Heavy-chain variants of an antibody against a YolD-like protein

The target is a YolD-like protein from Alicyclobacillus. Its site is largely helical, bordered by loops and strands.

Target sequence: MAKKKQQTAVEDPESRINGLTEAEWHEISVLIGEAIEAETPVRITLKSKLGDKVLEGVPFVKDSRLYLRSEEGSTVQVPLERMAKVEEAVRY

Starting antibody Fv: VH: EVQLVQSGAEVKKPGESLKISCKGSGYLFDSYYSGWVRQMPGKGLEWMGDIYPVLGTITYSEKFKVQVTISADKSISTAYLQWSSLKASDTAMYYCARLRPIRGPFGGRYPQYWGQGTLVTVSS VL: DIVMTQTPLSLSVTPGQPASISCRSSQSLVYSNGINGLHWYLQKPGQSPQLLIYKASNRASGVPDRFSGSGSGTDFTLKISRVEAEDVGVYYCSQTLQLPLTFGQGTKVEIK

A model of the two together, with the target as the first chain:
């Protein structure tokens, strides 16, 4: 039943997850997909109760879940439901 | 490894309902459009529509939008194509595909990986 | 709807010889960012379609170097520098500039 309600908002730009529009989610998917293929880092902003948290690393998929590998070699799972923003990581 | 596995072939009579499935694995199911493509016997490829599971957004080709229902269950990474009342003219091969989004003004996307196909035969 | 027109509709090629397939669209396929929303697929006998070339000229993973795509706007070409037996099947161009997504009629490639 909730799925039917989302269906009525299919062409509505205000249909959202985490306050993101379809266009924003589409762009997030493009950036992550490109970074996985190129093995290049991204910067991901996650929503948190104590404010936004920023993660950086090279994205990869394992068991159909998204992870980031940091420069230090640690990995963390990235929950899609908390994602607020994805950017290319700046290289200097 | 990206895989799309479709439900098995179906032999049906006119007027019957049918729901076929496509299970995706090896990727973020929610982040890719899942599309359906029809190929009538001896004919080319026709995009029927797709779903963007992260938002539940469904887009239909005008030709198919009153003939079929597209849906997905994110919890099992599965997309569906459904008829409420099959016709003999629905006899075709049906492919699901994972559509990769491209940077563009209308959320451009293209079939990147394809399921093995589900043959649907509808005859009296 | 954007109409995709392929020529020829059928090709019979001697093994080792080149093949060329043309795809023309009824409108320009260039996005505002310069990307061409034109893709090529091969459907081998009895198989699902498979992606060969995306965004006009990029080879998909695992696709041999003998396949190349070129063109921009409304006129696009797929070339096979040396046709092999495994290249037989139907080739489709497809556009993703706008909905509905549309395909060309297909070009059947056979070995003579």

Numbering is sequential along each chain. All structures and binding effects are computed, not measured.

Step 1 makes heavy-chain Y52A/T57H. Both original residues contact target E22, and Y52 also lies against W25 and hydrogen-bonds to S29 and the W25 and H26 backbone. The predicted effect on affinity is detrimental, and the starting design stays. No reliable pose emerges, though losing the tyrosine's ring and hydroxyl is a plausible cause.

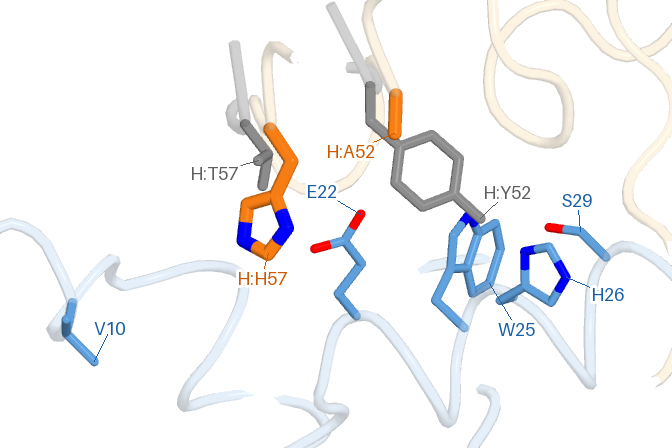
Heavy-chain Y52A/T57H (old side chains gray, new orange) with target E22, W25, H26 and S29 (blue). Throughout, dashed lines are the polar contacts of just the one model drawn; the text counts only contacts that most of the models share.

Step 2 makes heavy-chain V54I/F106P. V54 rests on target W25, while F106 has no lasting contact. The variant shows a predicted affinity gain and becomes the best design so far. I54 still meets W25, and P106 has no steady partner. The larger isoleucine may cover the indole better, but neither mutation is tested alone.

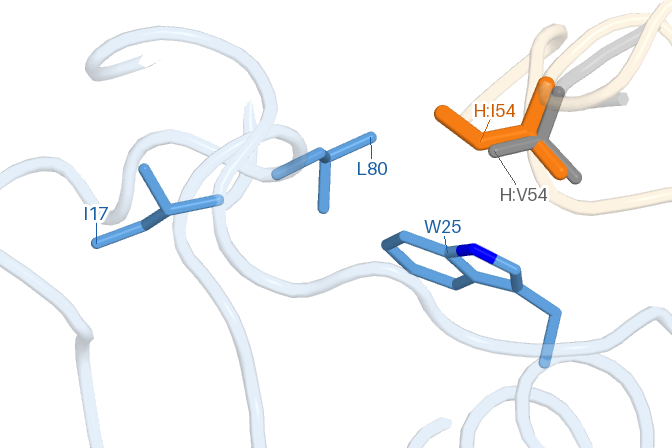
Heavy-chain V54I with target I17, W25 and L80.

Step 3 makes heavy-chain R100H/P101H. R100 forms a salt bridge with target E37, and P101 sits against H26, S29 and V30. Modelled binding moves sharply downward, and the pair is dropped. H100 contacts target V30 and H101 contacts H26, in a shifted pose without the heavy-chain I102 backbone bond to H26. Histidine, shorter and mostly neutral, probably cannot replace the salt bridge.

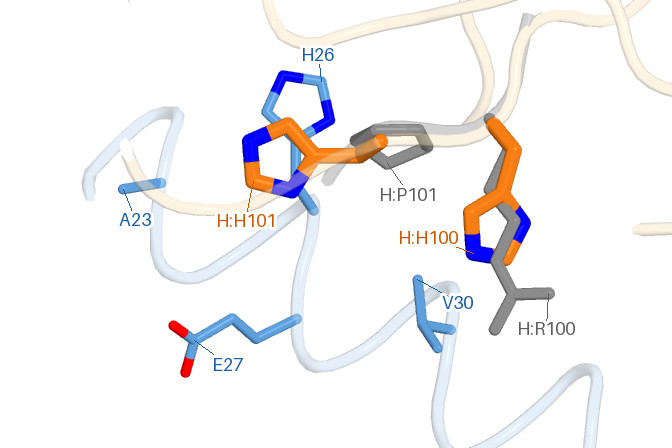
Heavy-chain R100H/P101H with target H26 and V30, the old binder laid onto the new pose.

Step 4 makes heavy-chain L28K/L55R. L28 contacts target V61, R65 and L66, and L55 contacts E22 and W25. Predicted binding worsens greatly, and both leucines stay. The pose is uncertain, but charged side chains plausibly suit these partly nonpolar patches poorly, especially lysine beside target R65.

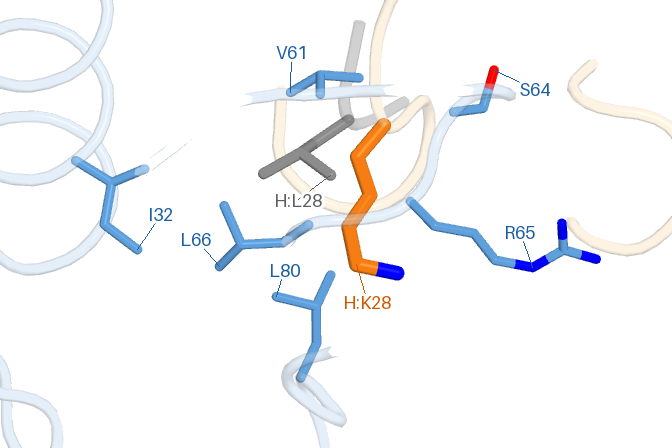
Heavy-chain L28K, laid onto the earlier pose, with target V61, R65 and L66.

Step 5 makes heavy-chain L55Y/P105V. L55 lies against target E22 and W25, while P105 has no stable contact. The expected effect on affinity is beneficial, and both mutations are kept. In a shifted pose, Y55 meets target T21 and E22, and the V105 backbone hydrogen-bonds to H26. Heavy-chain T57 gains a hydrogen bond to target E22, and heavy-chain R103 a salt bridge to target E88. The broader ring, a loop freed from proline, or both may contribute.

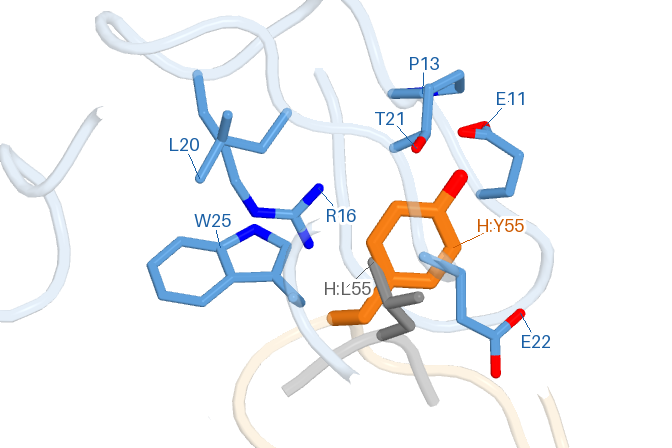
Heavy-chain L55Y with target T21, E22 and W25.

Step 6 makes heavy-chain S31Y/P106T. The S31 backbone bonds to target S29, and P106 now touches A23. The variant shows a predicted affinity loss and is set aside. Y31 keeps the bond and reaches target W25, I28, I32 and L80, while T106 still meets A23. However, heavy-chain L28 and T57 lose packing against target L80 and E22, respectively, so the bulky ring may unsettle the fit.

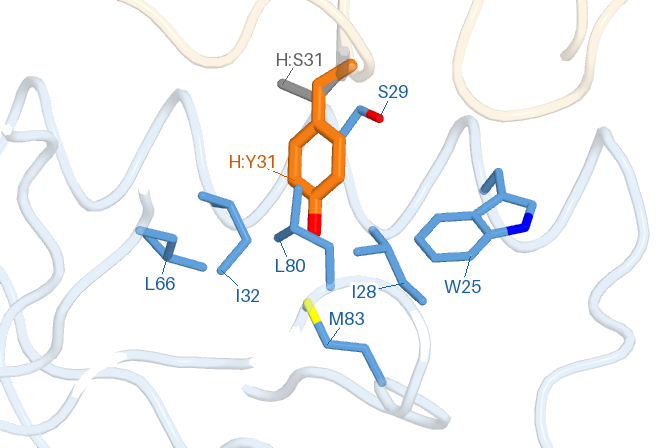
Heavy-chain S31Y with target W25, I28, S29, I32 and L80.

Step 7 makes heavy-chain S31Y/R103N. S31 bonds to target S29, while R103 lies over V30 and pairs with E34 and E88. Computed binding turns steeply downward, and neither mutation is kept. Y31 occupies much the same patch, and N103 retains target V30 without the salt bridges. A larger fall than in step 6 suggests that the charge matters.

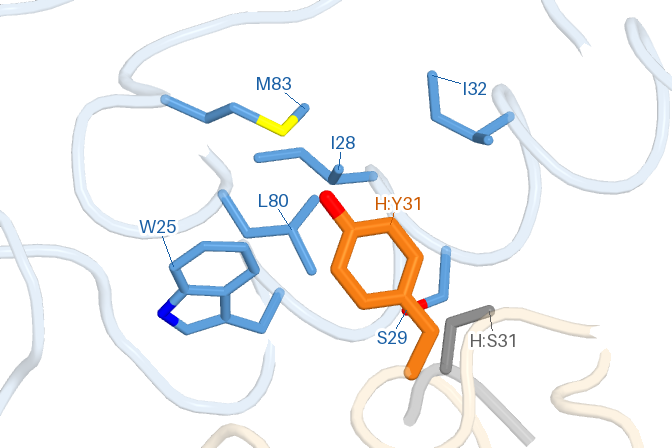
Heavy-chain S31Y with target W25, S29, I32, L80 and M83.

Step 8 makes heavy-chain Y52L/Y55L. Y52 hydrogen-bonds to target W25, H26 and S29, and Y55 contacts T21 and E22. Predicted binding worsens, and both tyrosines stay. L52 only grazes target E22, and L55 keeps E22 but loses T21. Leucine has no hydroxyl, so the missing bonds at position 52 likely contribute.

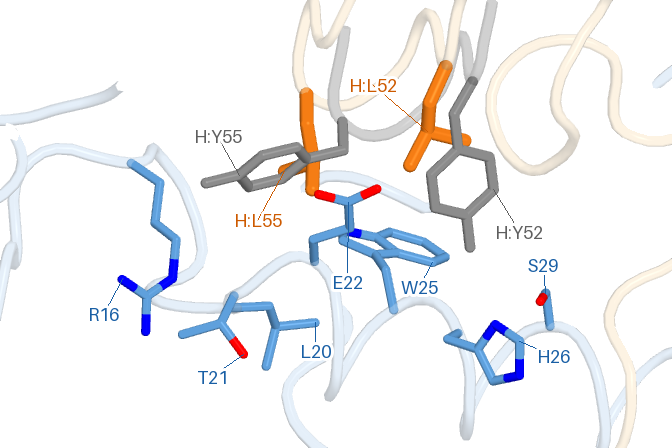
Heavy-chain Y52L/Y55L with target T21, E22, W25, H26 and S29.

Step 9 makes heavy-chain L28T/Y55L. L28 contacts target V61, R65, L66 and L80, and Y55 contacts T21 and E22. The modelled effect on affinity is detrimental, and the pair is dropped. T28 loses target V61, L55 trades T21 for W25, and heavy-chain T57 releases target E22. The smaller side chains may cover the site less fully.

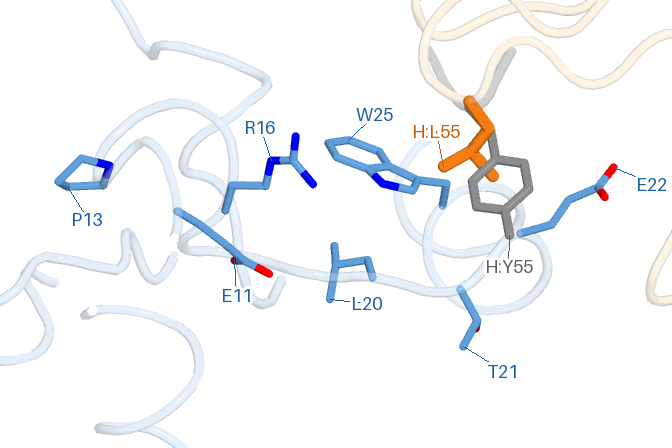
Heavy-chain Y55L with target T21, E22 and W25.

Step 10 makes heavy-chain Y33R/I102P. Y33 brushes target E22 and H26, and the I102 backbone bonds to H26. The variant shows a large predicted affinity loss and is discarded. R33 forms a salt bridge with target E22, but P102 touches H26 without a hydrogen bond. Proline lacks an amide hydrogen and constrains the loop, which may outweigh the new charge pair.

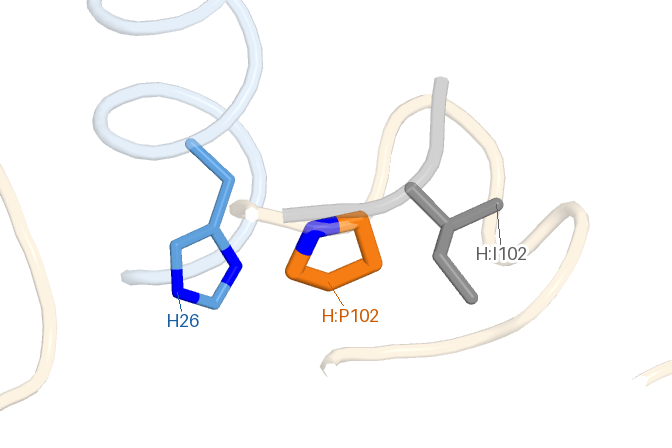
Heavy-chain I102P with target H26, the old binder laid onto the new pose.

Step 11 makes heavy-chain Y52Q/P101L. Y52 bonds to target W25, H26 and S29, and P101 rests against H26, S29 and V30. Expected binding moves downward, leaving the best design so far unchanged. L101 preserves the proline's contacts, whereas Q52 only skims target W25. The lost tyrosine network is the likelier cause.

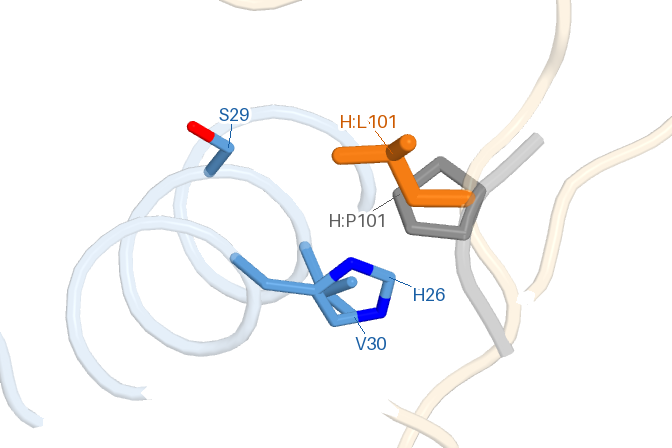
Heavy-chain P101L with target H26, S29 and V30.

Step 12 makes heavy-chain Y32K/I58Q. Y32 lightly touches target G33, and I58 has no persistent contact. Predicted binding worsens greatly, and neither mutation is kept. K32 hydrogen-bonds to target S29, while heavy-chain Y52 loses its bond there and heavy-chain T57 leaves target E22. The original residues' sparse contacts do not explain the loss, so they may help shape the loops.

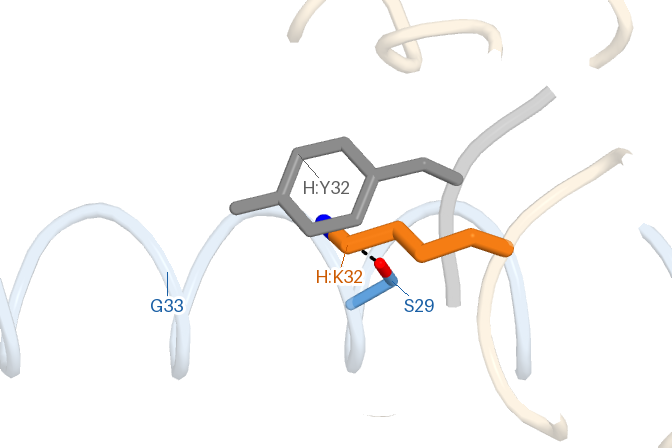
Heavy-chain Y32K with target S29 and G33.

Step 13 makes heavy-chain I54T/G56A. I54 lies against target W25 and L80, and G56 grazes T8 and A9. The computed effect on affinity is strongly detrimental, and the pair is dropped. T54 contacts and hydrogen-bonds to target W25 but loses L80, A56 has no steady partner, and heavy-chain Y52 loses its hydrogen bonds. Polarity at 54 or reduced flexibility at 56 may displace the loop.

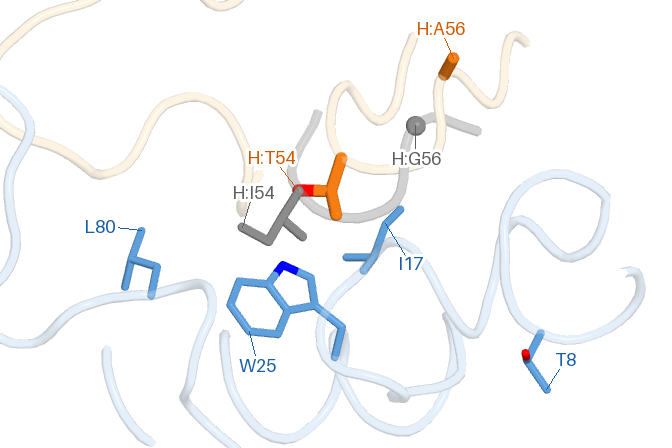
Heavy-chain I54T/G56A with target T8, I17, W25 and L80.

Step 14 makes heavy-chain S31I. S31 contributes only its backbone bond to target S29. The variant shows a predicted affinity gain and becomes the best design so far. I31 keeps that bond and nestles against target W25, S29, I32 and L80. The gain belongs to this mutation alone, probably because isoleucine covers the nonpolar patch without tyrosine's bulk.

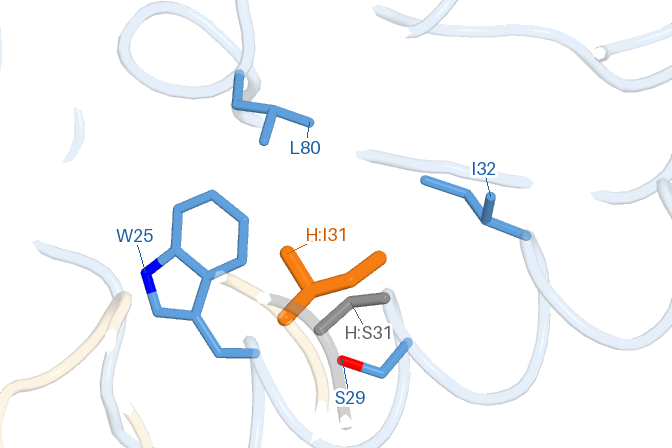
Heavy-chain S31I with target W25, S29, I32 and L80.

Step 15 makes heavy-chain T57N/P101L. T57 contacts and hydrogen-bonds to target E22, and P101 touches H26, S29 and V30. Predicted binding improves, and both mutations are kept. N57 retains the bond to target E22, and L101 meets H26 and V30. These contacts do not explain the gain, but the result suggests that Y52Q drives the loss in step 11.

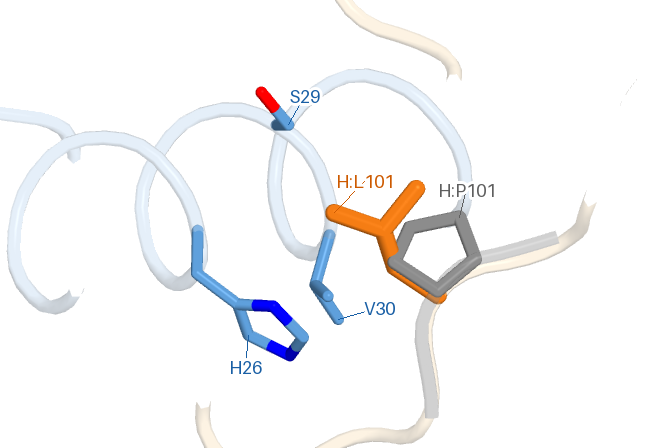
Heavy-chain P101L with target H26, S29 and V30.

The best design overall carries heavy-chain S31I/V54I/L55Y/T57N/P101L/P105V/F106P. Its predicted binding is far better than that of the start, and its interface is modelled with confidence.

Final sequence: VH: EVQLVQSGAEVKKPGESLKISCKGSGYLFDIYYSGWVRQMPGKGLEWMGDIYPIYGNITYSEKFKVQVTISADKSISTAYLQWSSLKASDTAMYYCARLRLIRGVPGGRYPQYWGQGTLVTVSS VL: DIVMTQTPLSLSVTPGQPASISCRSSQSLVYSNGINGLHWYLQKPGQSPQLLIYKASNRASGVPDRFSGSGSGTDFTLKISRVEAEDVGVYYCSQTLQLPLTFGQGTKVEIK

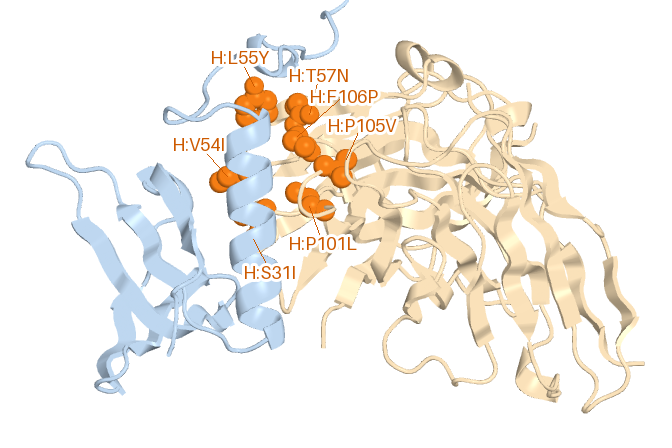
The final complex, with the target pale blue, the binder pale orange and mutated side chains as orange spheres.

Against this target, the predictions favor aliphatic side chains at heavy-chain 28, 31 and 54, covering target V61, L66, I32 and W25. They favor tyrosine at heavy-chain 52, bonding to the target helix, and at 55, which in the final model bonds to the backbone of target D12, P13 and S15. Heavy-chain N57 offers a polar partner for target E22, and heavy-chain L101 a nonpolar one for target V30. Arginines at heavy-chain 100 and 103 match target E37, E34 and E88, while the backbone of their loop holds target H26.

Although the evidence comes from paired mutations, the predictions argue against replacing heavy-chain Y52 or either arginine. They also disfavor positive charge at 28 and 55, tyrosine at 31, threonine at 54, proline at 102, and neighboring changes that disturb the hydrogen bonds of Y52.